The target was a BTB domain-containing protein from Caenorhabditis, possibly represented by a single domain. Its binding site combined a helical stretch from Phe27 to Thr34 and its flanking loops, the region from Val46 to Arg50, and the surface from Val84 to Lys96.

Target sequence: MTDIVKLNIGGSIFQTTKSTLTKFDGFFRTMFETGIPVARDDSGAVFVDRDPTHFRLILNFMRDGDVDLQKYLEDVTEIQKEAVFYLLDGLVELCKKRQTAEDELKTKK

Starting 91-residue minibinder: MSKKREKELINEGYKRIPLRSFRALFKNNLEAMMRHLIALLREIAKIKGLKFEVLKVYYDEEDDEIEVVAEIDGKKIRYILVGDALYYKEV

Modelled complex:
């Protein structure tokens, strides 16, 4: 059975399922597992006070268990910070691997 | 060793939340684990609309566990991170 969850990430609205948000033992699963109702705004959205710039990528990682970071090269450090916040260790490892490869290329100069 | 401690906590009435990602993220960096555990609890309290104040943070080297006592919505909650889970109980 699938529950739709509306999220307000720093003013930007996203919709997904509780199943997606609880797939990994991280921030959102911990949020739902404490037994206390989650506060919702007037539109029924759960507000998370974070920069939404990379949240669609975060959400897609939770959906698929993977993401392609090749076109986000400039943003990998910022994406990693958000992945740490949401406690998505798999995504943090992907970011670290991409950052290490890029740093090695740049430091050859 | 953590399995014995985890059974003791359950027998004392602690509730358990799986949190396997936490050790994977922070490994042996104790300071980062303590800092991020507090940040996690603060953000969840914020999302739930509850006041949050840290009263105590302690690392028990013998049991390899982190203890955080926080006041949340006027109640004191003890959180213990040990093994692959977060344990909590009102105190």
């Amino acid at each position: 059975m699938t529950d739709i969850v509306k999220l307000n990430i720093g003013g930007s609205i996203f919709q997904t399922t509780k199943s997606t948000l609880t797939k990994f033992d991280g921030f959102f699963r911990t949020m739902f597992e404490t037994g206390i109702p989650v506060a919702r705004d007037d539109s029924g959205a759960v507000f998370v006070d974070r920069d939404p710039t990379h949240f669609r990528l975060i959400l897609n990682f939770m959906r698929d268990g993977d993401v392609d970071l090749q076109k986000y090269l400039e943003d990998v450090t910022e994406i990693q910070k958000e992945a740490v916040f949401y406690l998505l260790d798999g995504l943090v490892e992907l970011c670290k691997k991409r950052q290490t490869a890029e740093d090695e290329l740049k430091t050859k100069k | 060793m953590s399995k014995k401690r985890e059974k003791e906590l359950i027998n004392e009435g602690y509730k358990r939340i799986p949190l396997r990602s936490f050790r994977a993220l922070f490994k042996n960096n104790l300071e980062a684990m303590m800092r991020h555990l507090i940040a996690l609890l603060r953000e969840i309290a914020k999302i739930k609309g509850l006041k949050f104040e840290v009263l105590k943070v302690y690392y028990d080297e013998e049991d390899d566990e982190i203890e955080v006592v926080a006041e949340i919505d006027g109640k004191k909650i003890r959180y213990i991170l040990v093994g692959d889970a977060l344990y909590y109980k009102e105190v």

All structures and binding outcomes described here were computed predictions, with no experimental measurements behind them. Every mutation was made in the binder.

## Variant 1

The binder received arginine in place of Ala24, a helix 2 residue that rested against target Asp89. Predicted binding was essentially unchanged from the starting design, and alanine was kept. Arginine added a salt bridge to Asp89, but binder Phe26 lost contact with target Leu87, which may have offset any benefit.

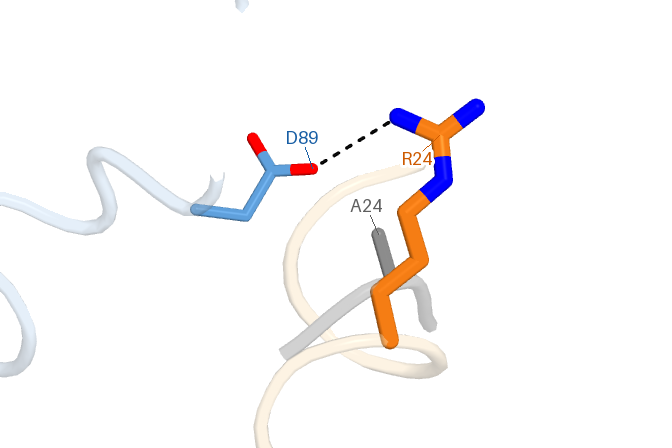
Arginine (orange) in place of Ala24 (gray), with target Asp89 (blue). In every panel, a dashed line is a polar contact in that particular model; the discussion ignores those that don't recur across predictions.

## Variant 2

Tyrosine was tried in place of Leu25, which lay in helix 2 against target Leu87, Asp89 and Val92. The variant greatly underperformed the starting design in silico and was discarded. No reliable binding arrangement emerged, suggesting that this largely nonpolar patch could not accommodate a bulkier ring with a polar tip.

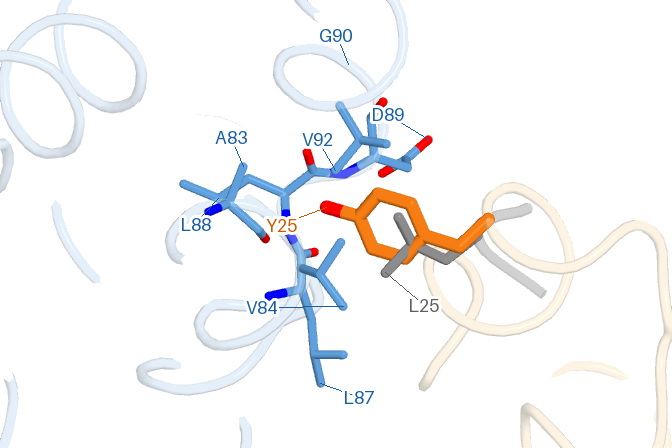
Tyrosine in place of Leu25, overlaid on the earlier design's pose, with target Leu87, Asp89 and Val92.

## Variant 3

This variant carried lysine in place of Ala39, a helix 3 residue with no consistent target contact. The mutation was predicted to improve binding and was carried forward in the best design so far. Lysine only grazed target Phe85. Its long aliphatic stem may have covered some of the ring, although so light a contact did not fully explain the gain.

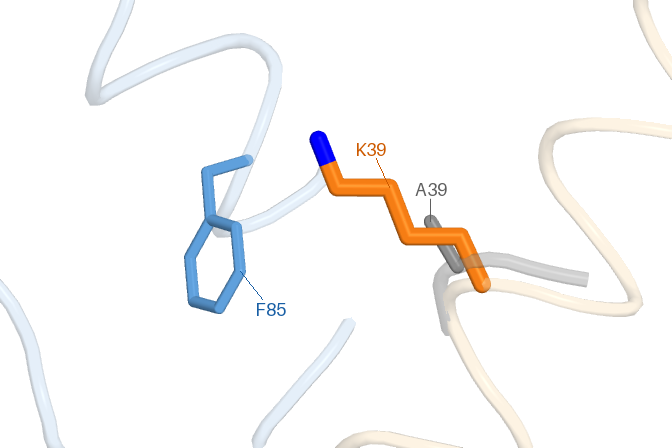
Lysine in place of binder Ala39, with target Phe85.

## Variant 4

Arginine was introduced in place of Lys46, which formed a salt bridge from helix 3 to target Asp49. The result was a predicted loss against the best design so far, so lysine stayed. Arginine merely brushed target Phe47, Val48 and Asp49. Binder Phe26 also lost contact with target Leu87, and binder Tyr88 lost its hydrogen bond to the backbone of target Thr34. Positive charge alone apparently could not preserve the salt bridge.

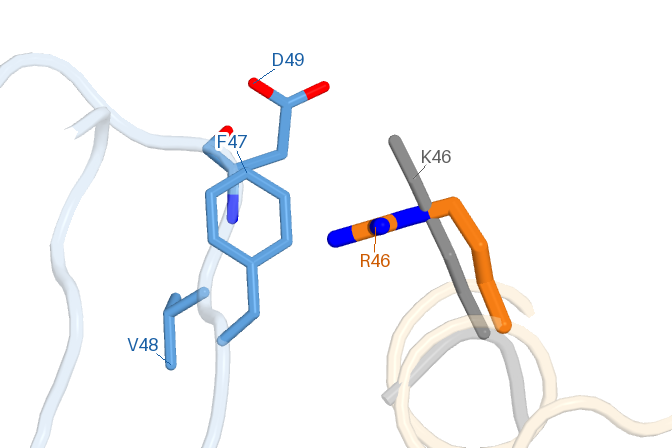
Arginine in place of Lys46, with target Phe47, Val48 and Asp49.

## Variant 5

A binder loop received proline in place of Leu19, which lightly touched target Asp25, Gly26, Thr30 and Leu87. This was predicted to impair binding severely and was not retained. The binder could not be placed with confidence. Proline restricts the backbone and lacks an amide hydrogen, so it may have distorted the approach to helix 2.

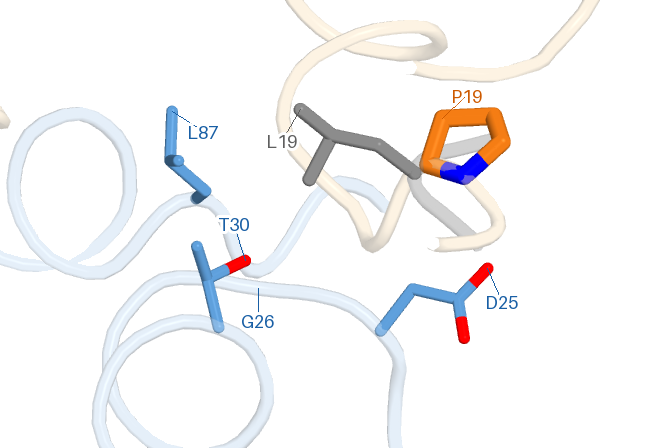
Proline in place of Leu19, overlaid on the earlier design's pose, with target Asp25, Gly26, Thr30 and Leu87.

## Variant 6

Arginine was tested in place of Ile17, a strand 1 residue seated against target Thr30, Glu33 and Thr34. It underperformed in silico, and isoleucine remained. Arginine engaged Glu33 through packing, a salt bridge and a hydrogen bond to its backbone, but gave up the threonines. Binder Ser21 and Tyr88 lost hydrogen bonds to the target backbone, and binder Phe26 parted from target Leu87. The new charge pair probably could not repay these losses.

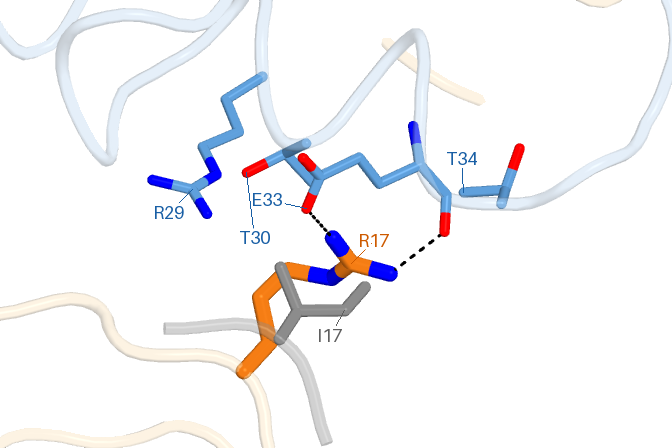
Arginine in place of Ile17, with target Arg29, Thr30, Glu33 and Thr34.

## Variant 7

Here methionine stood in place of Leu19, the loop residue skimming target Asp25, Gly26, Thr30 and Leu87. A predicted loss followed, and the mutation was dropped. Methionine settled against Thr30, and binder Lys27 no longer sat close to target Lys96, but the hydrogen bond from binder Tyr88 to target Thr34 disappeared. Leucine's branched shape may have positioned the surrounding interface better.

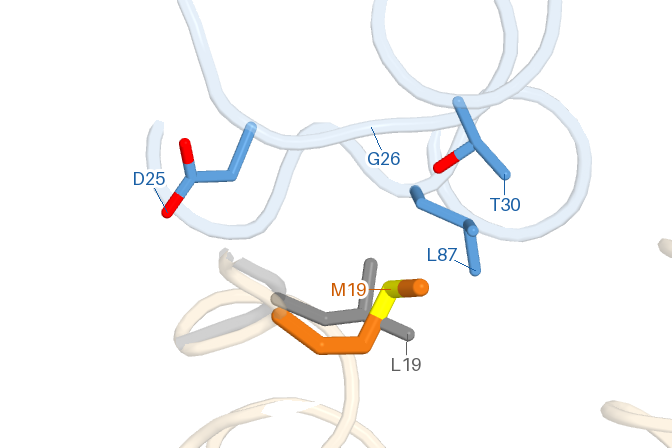
Methionine in place of Leu19, with target Asp25, Gly26, Thr30 and Leu87.

## Variant 8

Glutamine was put in place of Lys27, a loop residue whose positive charge lay near that of target Lys96. The variant roughly matched the best design so far in silico and was not adopted. Glutamine removed the like-charge pairing and made only faint contact with Lys96, suggesting that the repulsion had cost little.

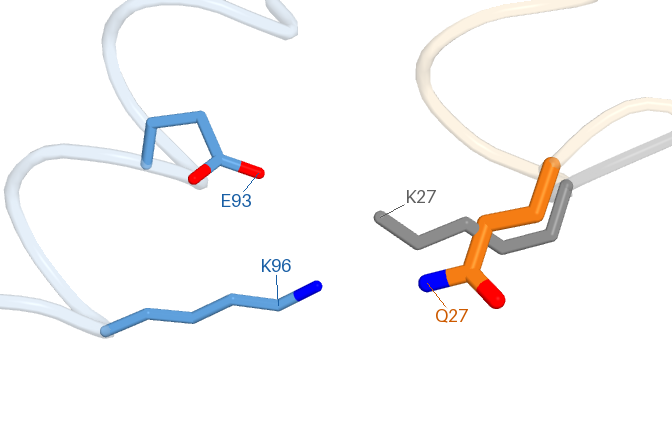
Glutamine in place of Lys27, with target Glu93 and Lys96.

## Variant 9

Helix 2 received lysine in place of Leu25, which contacted target Leu87, Asp89 and Val92. The predicted loss was large, and leucine was retained. No dependable pose was found. Despite the nearby aspartate, lysine probably brought charge onto a hydrophobic patch; together with the tyrosine result, this suggested a need for a medium-sized nonpolar side chain.

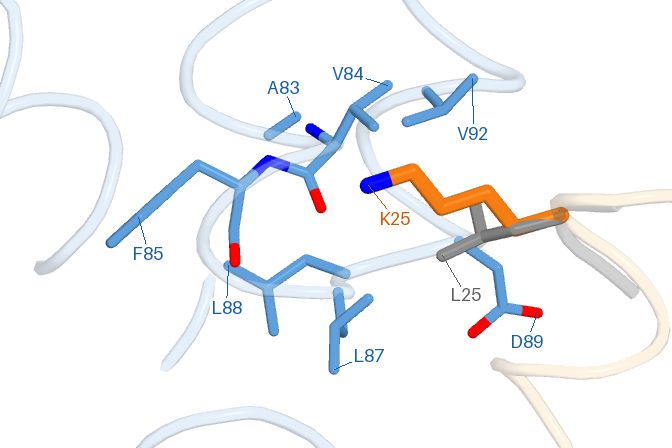
Lysine in place of Leu25, overlaid on the earlier design's pose, with target Leu87, Asp89 and Val92.

## Variant 10

Lysine was examined in place of Leu19, the loop residue in glancing contact with target Asp25, Gly26, Thr30 and Leu87. It underperformed by a wide margin in silico and was set aside. The bound arrangement was uncertain. With proline and methionine also disfavored, both the shape and the hydrophobicity of leucine seemed to matter, perhaps for the binder's own fold.

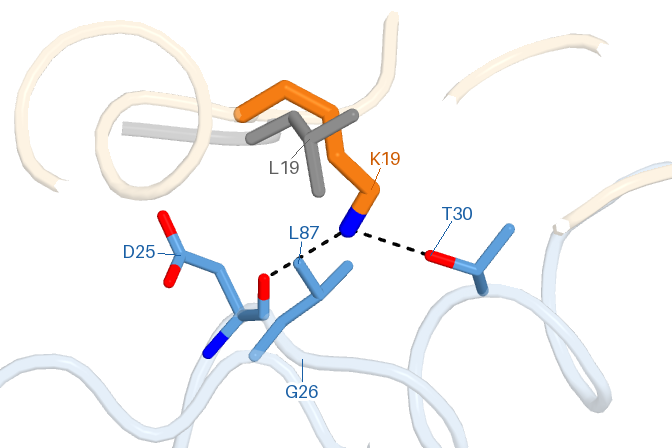
Lysine in place of Leu19, with target Asp25, Gly26, Thr30 and Leu87.

## Variant 11

This variant had serine in place of Tyr58, a strand 2 residue without persistent target contact. It outperformed the best design so far in silico, so Ser58 was carried forward alongside Lys39. Serine likewise made no steady contact, but target Asp25 gained a backbone hydrogen bond from binder Leu19 and packing from binder Arg20. The effect was presumably indirect, and its mechanism remained unclear.

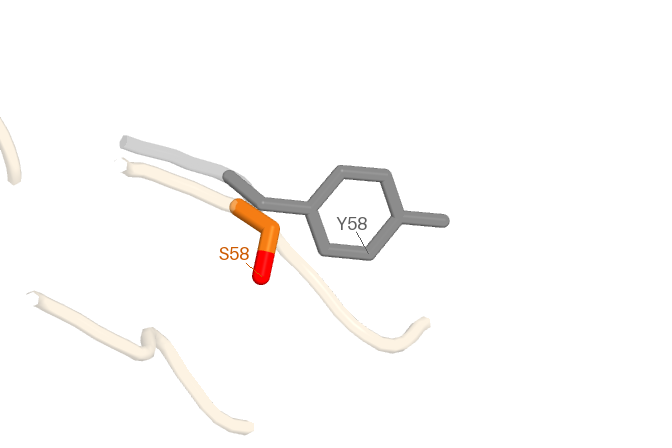
Serine in place of Tyr58, with no target residue near enough to be drawn.

## Variant 12

Arginine was introduced in place of Ile44, which pressed from helix 3 against target Thr30 and Met31. The mutation was predicted to impair binding greatly and was rejected. No convincing complex resulted, plausibly because a long, charged side chain was hard to bury where compact isoleucine had fitted.

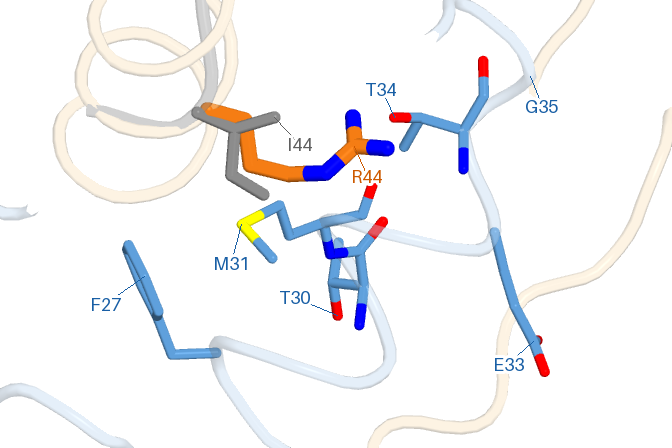
Arginine in place of Ile44, overlaid on the earlier design's pose, with target Phe27, Thr30 and Met31.

## Variant 13

With Ser58 now present, the binder again received arginine in place of Lys46, the helix 3 partner of target Asp49. The variant underperformed in silico and was not kept. The salt bridge gave way to marginal contact with Asp49, suggesting that arginine's broad guanidinium group suited this geometry less well than lysine's amine.

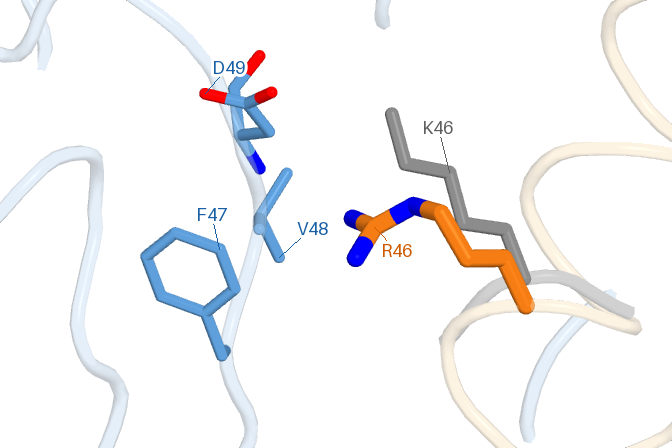
Arginine in place of Lys46, with target Phe47, Val48 and Asp49.

## Variant 14

Alanine was tried in place of Lys46, the same residue that paired with target Asp49. This brought a predicted loss, leaving the best design so far unchanged. Alanine had no stable target contact, and the interactions with target Asp25 gained in variant 11 vanished. As with arginine, the missing salt bridge was a likely cause.

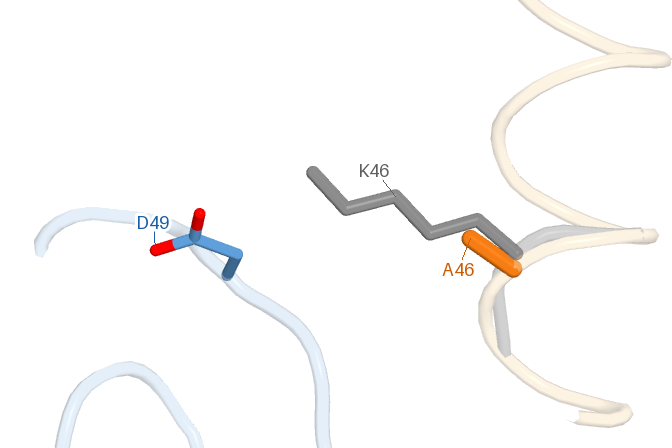
Alanine in place of Lys46, with target Asp49.

## Variant 15

Glycine stood in place of Phe22, a helix 2 residue lying against target Leu87. A large predicted loss resulted, and phenylalanine was kept. The binder's position could not be reliably assigned. Removing the ring probably sacrificed hydrophobic packing, while glycine's flexibility may also have loosened the helix.

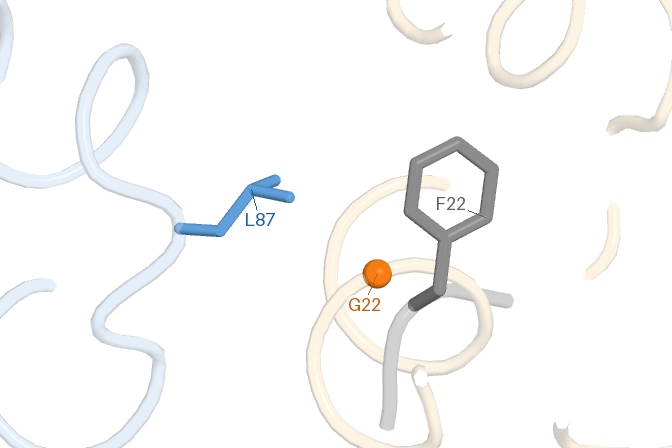
Glycine in place of Phe22, with target Leu87.

## Variant 16

Helix 3 received alanine in place of Lys48. The lysine had hydrogen-bonded to target Thr34 and the backbones of target Met31 and Ile36, and leaned on target Ile36 and Val38. The variant far outperformed the best design so far in silico and was adopted. Alanine only lightly touched target Ile36, Pro37 and Ala39. Binder Ile44 gained packing against target Ile36, while binder Leu19 and Arg20 lost some interactions with target Asp25. Alanine may have spared the cost of burying a charge and let the target loop settle against the helix.

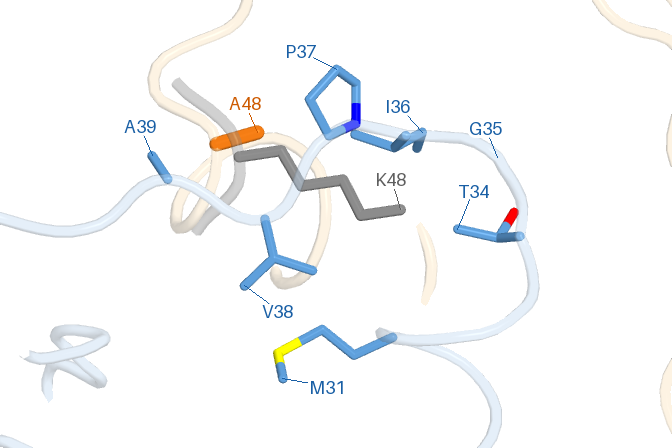
Alanine in place of Lys48, with target Met31, Thr34, Ile36, Pro37, Val38 and Ala39.

## Final design and target preferences

Variant 16 was the best overall and greatly outperformed the starting design in silico. It combined lysine in place of Ala39, alanine in place of Lys48 and serine in place of Tyr58, and its interface was confidently predicted.

Final sequence: MSKKREKELINEGYKRIPLRSFRALFKNNLEAMMRHLIKLLREIAKIAGLKFEVLKVSYDEEDDEIEVVAEIDGKKIRYILVGDALYYKEV

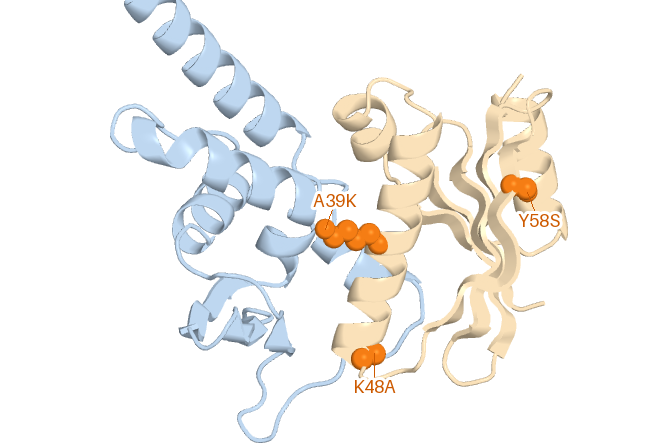
The final complex, with the target in pale blue, the binder in pale orange and side chains differing from the start as orange spheres.

The predictions favored a hydrophobic interface carried mainly by binder helices 2 and 3. Binder Phe22, Leu25 and Phe26 covered the patch around target Leu87, while binder Leu40, Ile44 and Ile47 covered the surface formed by target Phe27, Thr30 and Met31. Of these, only positions 22, 25 and 44 were varied, with results favoring an aromatic ring at 22 and branched aliphatic side chains at 25 and 44.

Around this core, the predictions favored a binder with isoleucine at 17, leucine at 19, lysine at 39 beside target Phe85, and lysine at 46 to pair with target Asp49. Small, uncharged alanine was preferred at 48, as was serine at 58, away from the interface. They argued against charge at 17, 19, 25 or 44, a bulky ring at 25, proline at 19 and glycine at 22. Extra polar contacts were no guarantee of predicted gain: new salt bridges from positions 17 and 24 brought none, whereas removing the hydrogen-bonded Lys48 brought a large one.